Designing a nanobody against an AsnC family protein

The starting design is a 114-residue nanobody (VHH) that sits with its CDR2 loop, its CDR3 loop and part of its framework against an AsnC family protein from Tritonibacter multivorans. All structures and outcomes described here come from computation, and none has been tested by experiment.

Target sequence: MTCLFVQIRCRPGTAYEVADQIVLREIHSELYSTSGDYDLLMKLYVPEGADIGRFINDNLLNIEGIERTYTTQTYKAF

Starting nanobody: QVQLQESGGGLVQAGGSLRLSCAASGSISYILGMGWYRQAPGKQREFVAISIGRVLYDAGSVKGRFTISRDNAKNTVYLQMNSLEPEDTAVYYCNVFYLEEDYWGQGTQVTVSA

Backbone model:
């Protein structure tokens, strides 16, 4: 499994509902509300060799209220 | 520790079906990921399908022919393989992702004859 961090910007007033949809899907390892330009920070794992862009598109971006995501792929945990 | 028991492999004619099972046991709470990879002779191991939480995700190469399902009460993942072709011949490995670590089964041989 490969570890990703996804920052999620939501339409004003929708961050709570977006977080609930993520929790219902149980795809996250960790999920936090955050300050700054993004509303949520999610840690998740995807299969080795997966098309990350397709995975995010099919399983995250279909949630009502998401305006933008920013994905950071990790290489090694220390 | 997680122990994996795979079953359901074997020999089948082209167009046939098989159902693979993998049961996880041990001192286990919530398993985030359960799925399948395969390795054909002379090729690298490739992703087949996985359940991550409630999301099911499969490789495009098996779309429409293979169906993954999961029974959380039994900590068991299933792979229903339909319309099998000789190119599906491989060792199929159960993969479990638990507490941020990958666990692998010993593999089960699937052989599809023409």
């Amino acid at each position: 499994m490969t570890c990703l961090f996804v920052q999620i910007r939501c339409r004003p007033g929708t961050a709570y509902e977006v977080a609930d949809q993520i929790v219902l899907r149980e795809i996250h390892s960790e999920l936090y509300s955050t300050s700054g330009d993004y509303d949520l920070l999610m840690k998740l794992y995807v299969p080795e060799g997966a098309d990350i862009g397709r995975f995010i598109n099919d399983n995250l971006l279909n949630i009502e209220g998401i305006e933008r995501t920013y994905t950071t792929q990790t290489y090694k945990a220390f | 520790q997680v122990q994996l028991q795979e079953s359901g492999g074997g020999l089948v004619q082209a167009g046939g079906s098989l159902r693979l099972s993998c049961a996880a046991s041990g001192s286990i709470s919530y398993i985030l990921g359960m799925g399948w990879y395969r390795q054909a002779p002379g090729k690298q191991r490739e992703f087949v399908a996985i359940s991550i939480g409630r999301v099911l995700y499969d490789a495009g190469s098996v779309k429409g022919r293979f169906t993954i399902s999961r029974d959380n009460a039994k900590n068991t993942v299933y792979l229903q393989m339909n319309s099998l072709e000789p190119e599906d011949t491989a060792v199929y490995y159960c993969n479990v992702f638990y507490l941020e670590e990958d666990y692998w089964g010993q593999g089960t041989q699937v052989t599809v004859s023409a």

Residues are numbered sequentially along each chain, not by an antibody scheme. In the binder's CDR2, Ile50, Ile52, Val55 and Tyr57 cover a largely nonpolar surface formed by target Met1, Ile27, Pro47 and Phe55. Binder Arg54 pairs with target Glu26, which also hydrogen-bonds to Tyr30 of CDR1. From CDR3, Phe97 rests on target Met1 and Tyr45, Glu100 reaches target Lys43 and Tyr45, and Asp102 meets target Met1. Framework residues Tyr37 and Phe47 lie against the target loop carrying Pro47 and Glu48.

Each round makes one change to the current lead, the best design so far.

Round 1. With L56D in place, the binder is predicted to outperform the starting design. Neither leucine nor aspartate at this CDR2 position makes a lasting contact with the target, so the contacts do not explain the gain. The charged side chain may suit its surroundings better or influence the shape of the loop. Asp56 is carried forward in the current lead.

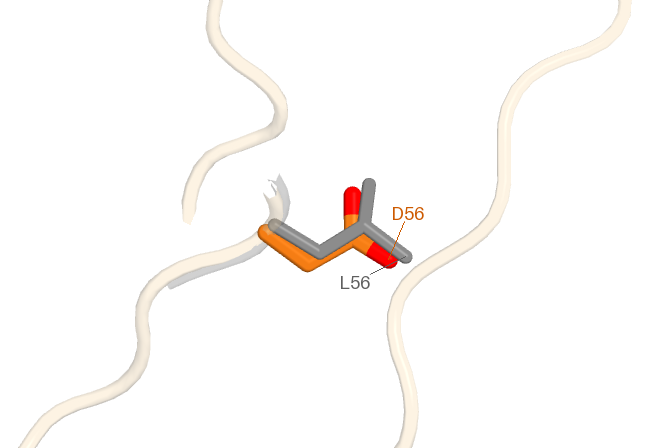
The L56D change, with the old side chain in gray and the new one in orange; target residues, blue in these close-ups, are too distant to appear here. Throughout, dashed lines are the polar contacts of just the one model drawn; the description keeps to bonds found in a majority of the models.

Round 2. Upon the F97I change, the complex is predicted to form far less readily. Phe97 of CDR3 lies against both target Met1 and Tyr45, whereas isoleucine reaches only Met1. Binder Ile52 exchanges target Pro47 for Ile27, and binder Tyr37 stops packing against target Glu48. A branched aliphatic group seems a poor substitute for the flat ring, even though both are hydrophobic.

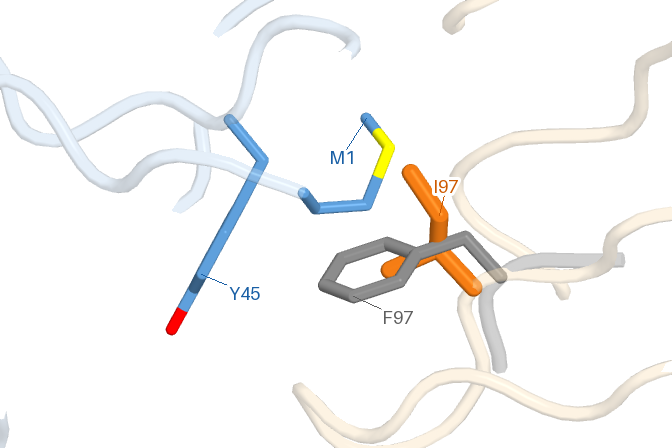
The F97I change beside target Met1 and Tyr45.

Round 3. In the G53Y variant, the binder's modelled hold on the target is much weaker. Gly53 of CDR2 only grazes target Arg25 and Glu26. Tyrosine makes new contacts with target Glu26, Ile27 and His28, but binder Tyr30 loses its hydrogen bond to Glu26, and binder Ile52 comes away from target Pro47 and Phe55. The added bulk probably pushes the loop out of its seat.

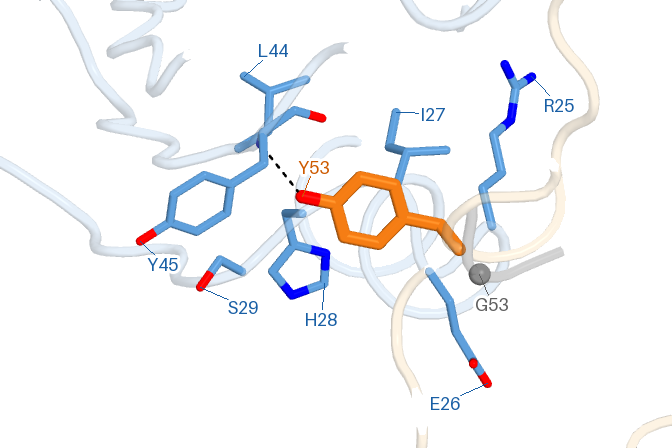
The G53Y change with target Arg25 through Ser29, Leu44 and Tyr45.

Round 4. E100I is predicted to leave the binder gripping the target far less tightly. In the current lead, Glu100 of CDR3 forms a salt bridge with target Lys43 and hydrogen bonds with target Ser29 and Tyr45. Isoleucine keeps only the packing against Tyr45. It does remove a negative charge from beside target Glu30, but the polar interactions appear to be worth much more than that relief.

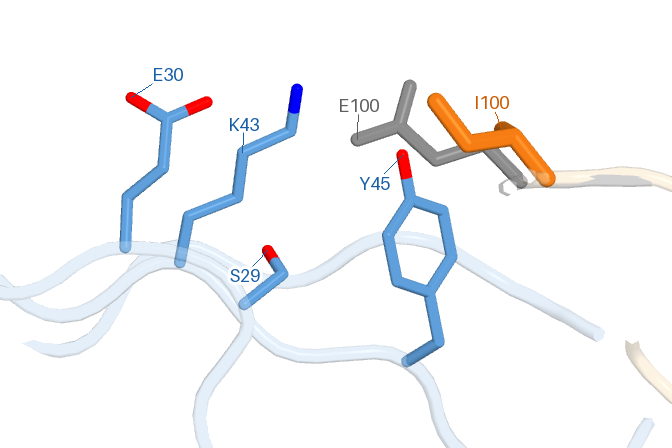
The E100I change among target Ser29, Glu30, Lys43 and Tyr45.

Round 5. For the D102I variant, we would expect binding to be much weaker than the current lead's. Asp102 of CDR3 rests against target Met1 and hydrogen-bonds to its backbone, a bond that an isoleucine side chain cannot make. The variant yields no reliable model of the complex, so its contacts cannot be examined. Losing a polar anchor is a plausible cause.

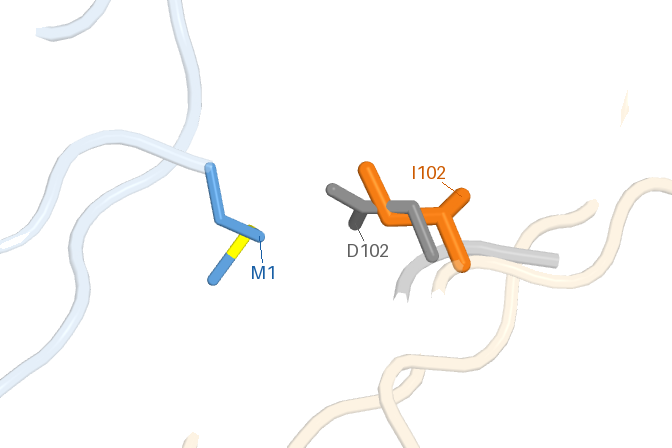
The D102I change next to target Met1.

Round 6. With Y30R in place, the binder is predicted to roughly match the current lead. Tyr30 of CDR1 hydrogen-bonds to target Glu26. Arginine could in principle pair with that carboxylate, yet it settles into no persistent contact, and binder Ile52 also loses touch with target Pro47. The tyrosine's bond therefore seems to contribute little. With nothing gained, Tyr30 stays.

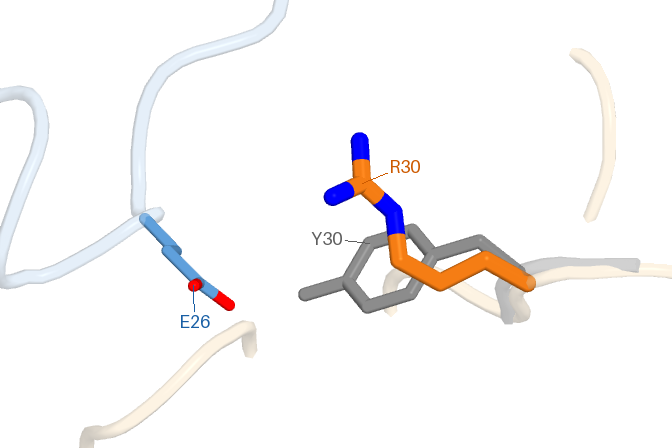
The Y30R change near target Glu26.

Round 7. Upon the F97V change, the modelled complex forms much less readily. No dependable binding arrangement emerges, so there are no new contacts to compare with those of Phe97. Valine is branched like isoleucine and shorter still, and it presumably cannot cover both target Met1 and Tyr45 as the phenyl ring does.

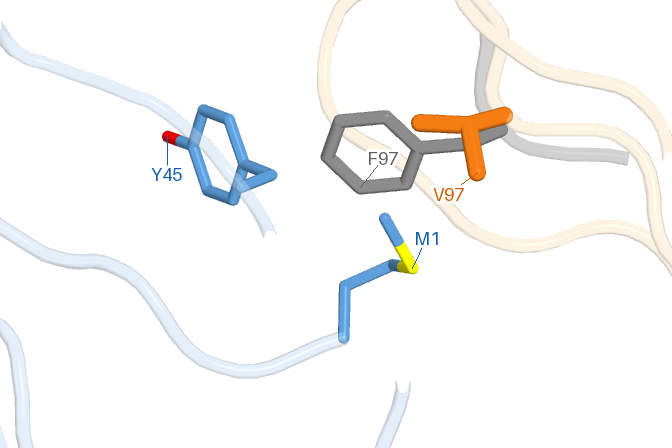
The F97V change with target Met1 and Tyr45.

Round 8. In the F97W variant, the binder's predicted hold is weaker. Tryptophan preserves the contacts with target Met1 and Tyr45, but packing is lost at three other places: binder Tyr37 with target Glu48, binder Ile52 with target Pro47, and binder Asp102 with target Met1. The larger ring may fit only by displacing its neighbors.

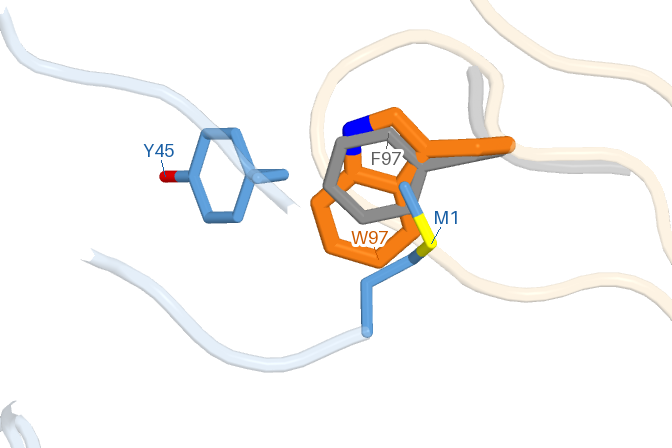
The F97W change alongside target Met1 and Tyr45.

Round 9. F97Y is expected to leave the binder attached far less tightly. The ring still lies against target Met1 and Tyr45, but binder Glu100 loses its hydrogen bond to Tyr45 and moves away from target Glu30, while binder Tyr37 no longer packs against target Glu48. Tyrosine adds only a hydroxyl group, which suggests that the site has little room for a polar atom at the ring's tip.

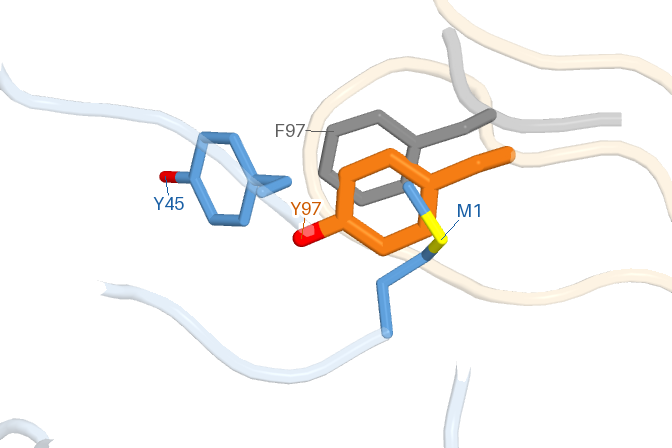
The F97Y change beside target Met1 and Tyr45.

Round 10. For the I52Y variant, predicted binding is far weaker than the current lead's. Ile52 of CDR2 sits against target Pro47 and Phe55. Tyrosine gives up both, instead touching target Met1, Ile27 and Tyr45 and hydrogen-bonding to the backbone of the latter two. These new bonds do not compensate, probably because the long ring is a poor fit for a spot that suits a compact hydrophobic group.

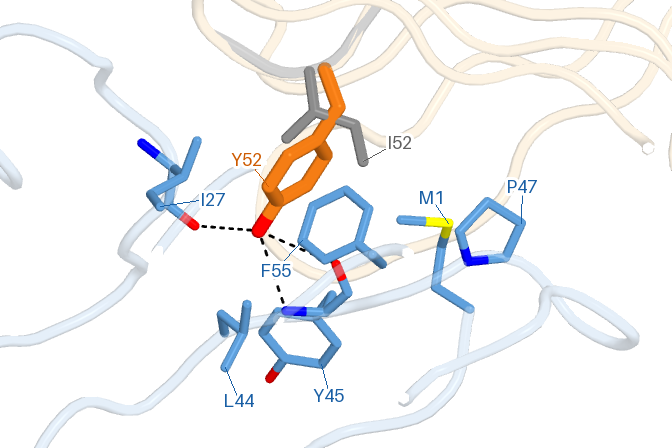
The I52Y change among target Met1, Ile27, Tyr45, Pro47 and Phe55.

Round 11. With Y57F in place, the binder is predicted to outperform the current lead. Tyr57 of CDR2 lies against target Arg54 and Phe55 and hydrogen-bonds to the backbone of target Asp51. Phenylalanine gives up that bond and keeps the packing. Binder Phe47 gains a contact with target Ala50, while binder Ile52 loses one with target Pro47. Perhaps the hydroxyl's bond does not repay the cost of taking it out of water, or the plain ring settles more comfortably. Phe57 joins Asp56 in the current lead.

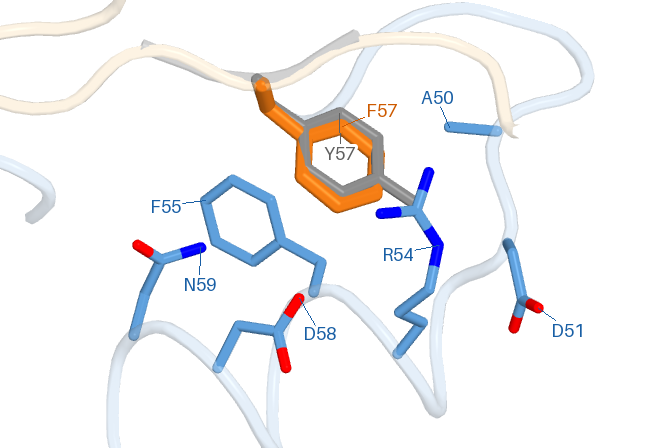
The Y57F change with target Ala50, Asp51, Arg54 and Phe55.

Round 12. Upon the F97N change, the complex is expected to form less readily. Asparagine touches target Met1 but not Tyr45, and binder Tyr37 picks up a contact with target Pro47. The penalty is milder than for isoleucine, valine or tyrosine, although those were compared with an earlier lead, and the contacts do not explain the difference. Taken together, the substitutions suggest that phenylalanine's particular shape matters more than hydrophobicity or aromaticity alone.

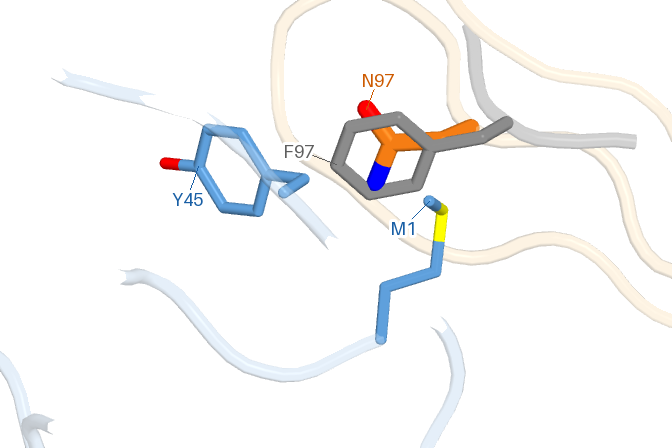
The F97N change near target Met1 and Tyr45.

Round 13. In the V55L variant, the computed hold on the target is weaker. Valine and leucine at this CDR2 position both lie against target Ile27 and Asn59, so the contacts offer no clear reason. Leucine's extra length or different branching may make for a less comfortable fit.

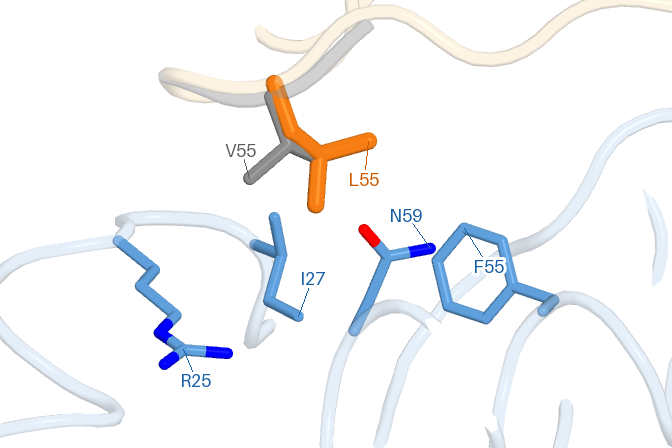
The V55L change with target Arg25, Ile27, Phe55 and Asn59.

Round 14. F57T is predicted to leave the binder holding the target less tightly. Threonine still touches target Phe55 but no longer reaches target Arg54. Binder Ile52 gains contacts with target Met1 and Pro47, and binder Val55 with target Phe55, without making up the loss. Together with round 11, this suggests that position 57 benefits from a broad nonpolar ring spanning both helix residues.

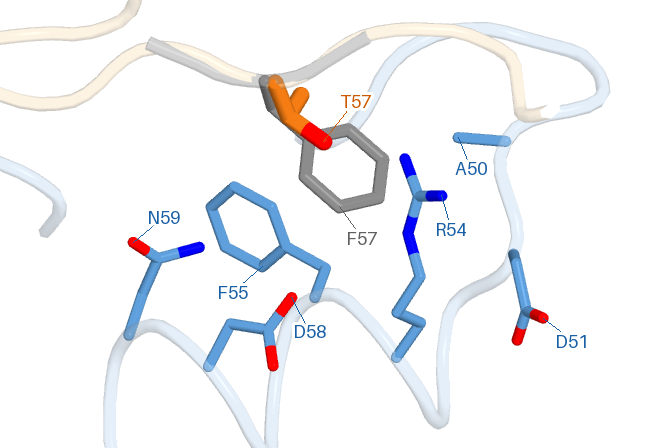
The F57T change beside target Asp51, Arg54, Phe55 and Asn59.

Round 15. For the R54K variant, we would expect binding on par with the current lead's. Like the arginine it replaces in CDR2, lysine forms a salt bridge with target Glu26, lies along target Arg25 and Glu26, and makes a backbone-to-backbone hydrogen bond with Arg25. Either long, positive side chain seems to serve. The binder keeps Arg54.

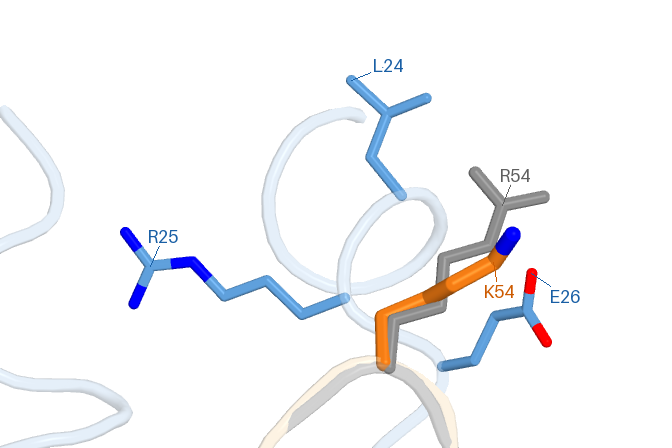
The R54K change with target Leu24, Arg25 and Glu26.

Round 16. With L32K in place, the modelled binder outperforms the current lead. Leu32 of CDR1 makes only glancing contact with target Glu26 and His28, whereas lysine hydrogen-bonds to the backbone of both. Its flexible chain ends in an amino group well suited to backbone carbonyl oxygens, and these added bonds are the likely source of the gain. Lys32 is carried forward with Asp56 and Phe57.

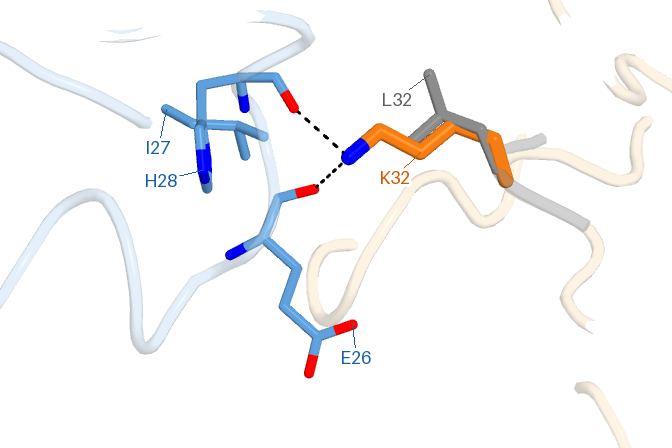
The L32K change next to target Glu26, Ile27 and His28.

Round 17. Upon R54K, now made with Lys32 present, the complex is predicted to form about as readily as with the current lead. Lysine again preserves the salt bridge to target Glu26, the backbone bond to target Arg25 and the packing against both. The new positive charge nearby does not appear to create a preference between the two side chains, and binder Arg54 remains.

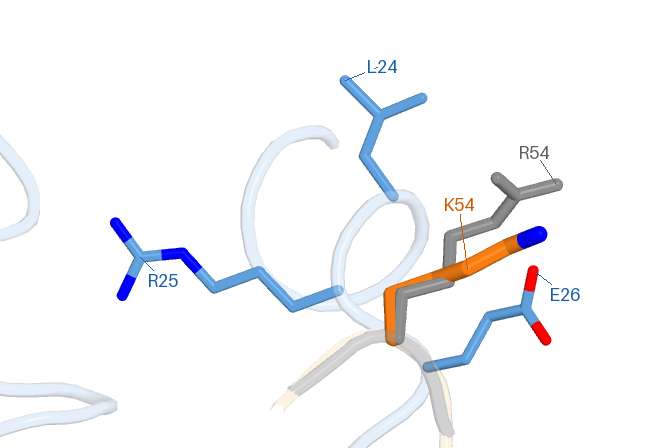
The R54K change in the Lys32 design, with target Leu24, Arg25 and Glu26.

Round 18. In the G53K variant, the binder's predicted hold is much weaker. Where glycine only skims the target, lysine presses against target Glu26 without forming a salt bridge. Three hydrogen bonds disappear: binder Tyr30 to Glu26, binder Lys32 to the Glu26 backbone, and the backbone bond between binder Arg54 and target Arg25. As with tyrosine, a large side chain seems to disrupt its neighbors, whether through crowding or by altering a backbone shape that glycine permits.

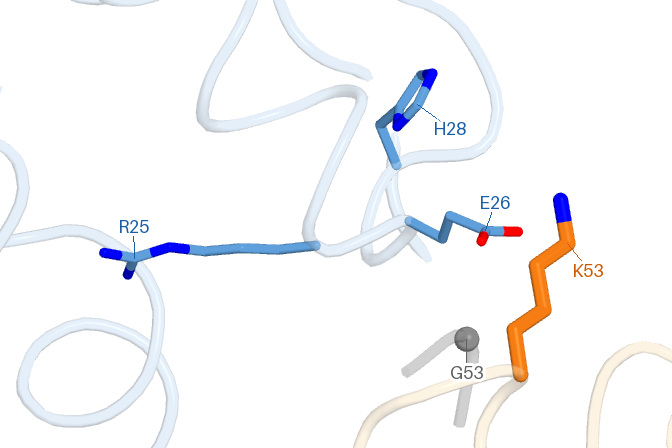
The G53K change with target Arg25, Glu26 and His28.

The best design overall carries L32K, L56D and Y57F. It is predicted to bind far better than the starting nanobody, and its interface is modelled with confidence.

Final nanobody: QVQLQESGGGLVQAGGSLRLSCAASGSISYIKGMGWYRQAPGKQREFVAISIGRVDFDAGSVKGRFTISRDNAKNTVYLQMNSLEPEDTAVYYCNVFYLEEDYWGQGTQVTVSA

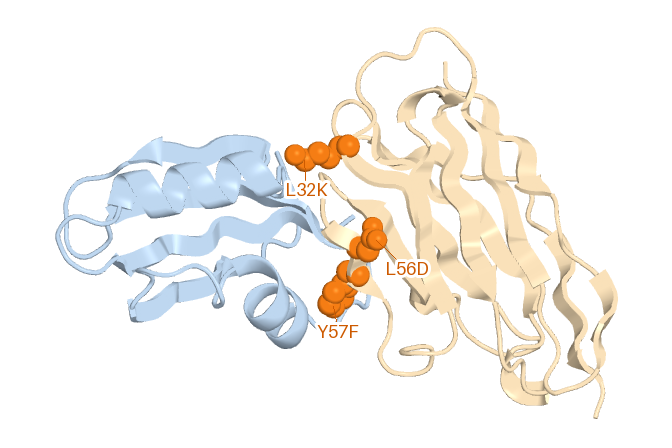
The whole final complex, with the target in pale blue, the binder in pale orange and the side chains that differ from the start as orange spheres.

For this target, the predictions favor closely fitted nonpolar side chains bordered by well-placed charges. The nonpolar contacts call for binder Phe97 against target Met1 and Tyr45, Phe57 across target Arg54 and Phe55, and compact Ile52 and Val55 against target Phe55 and Ile27, respectively. Binder Phe47 and Ile50 also cover target Pro47, though neither was varied.

Among the polar contacts, the predictions favor binder Glu100 facing target Lys43, Ser29 and Tyr45, and Asp102 at the backbone of target Met1. The target loop around Glu26 suits positive side chains at two binder positions: lysine at 32 for its backbone, and arginine or lysine at 54 for its carboxylate. Binder Asp58, also never varied, forms a salt bridge with target Arg54 in the final model. Aspartate is preferred to leucine at binder position 56 despite making no steady contact, and position 30 accepts tyrosine or arginine.

The predictions argue against putting a large side chain in place of binder Gly53, enlarging Ile52 or Val55, shrinking Phe57, replacing Phe97 even with another aromatic, or exchanging the acidic residues at 100 and 102 for hydrophobic ones. They favor new contacts that leave the existing fit intact, as those of Lys32 do.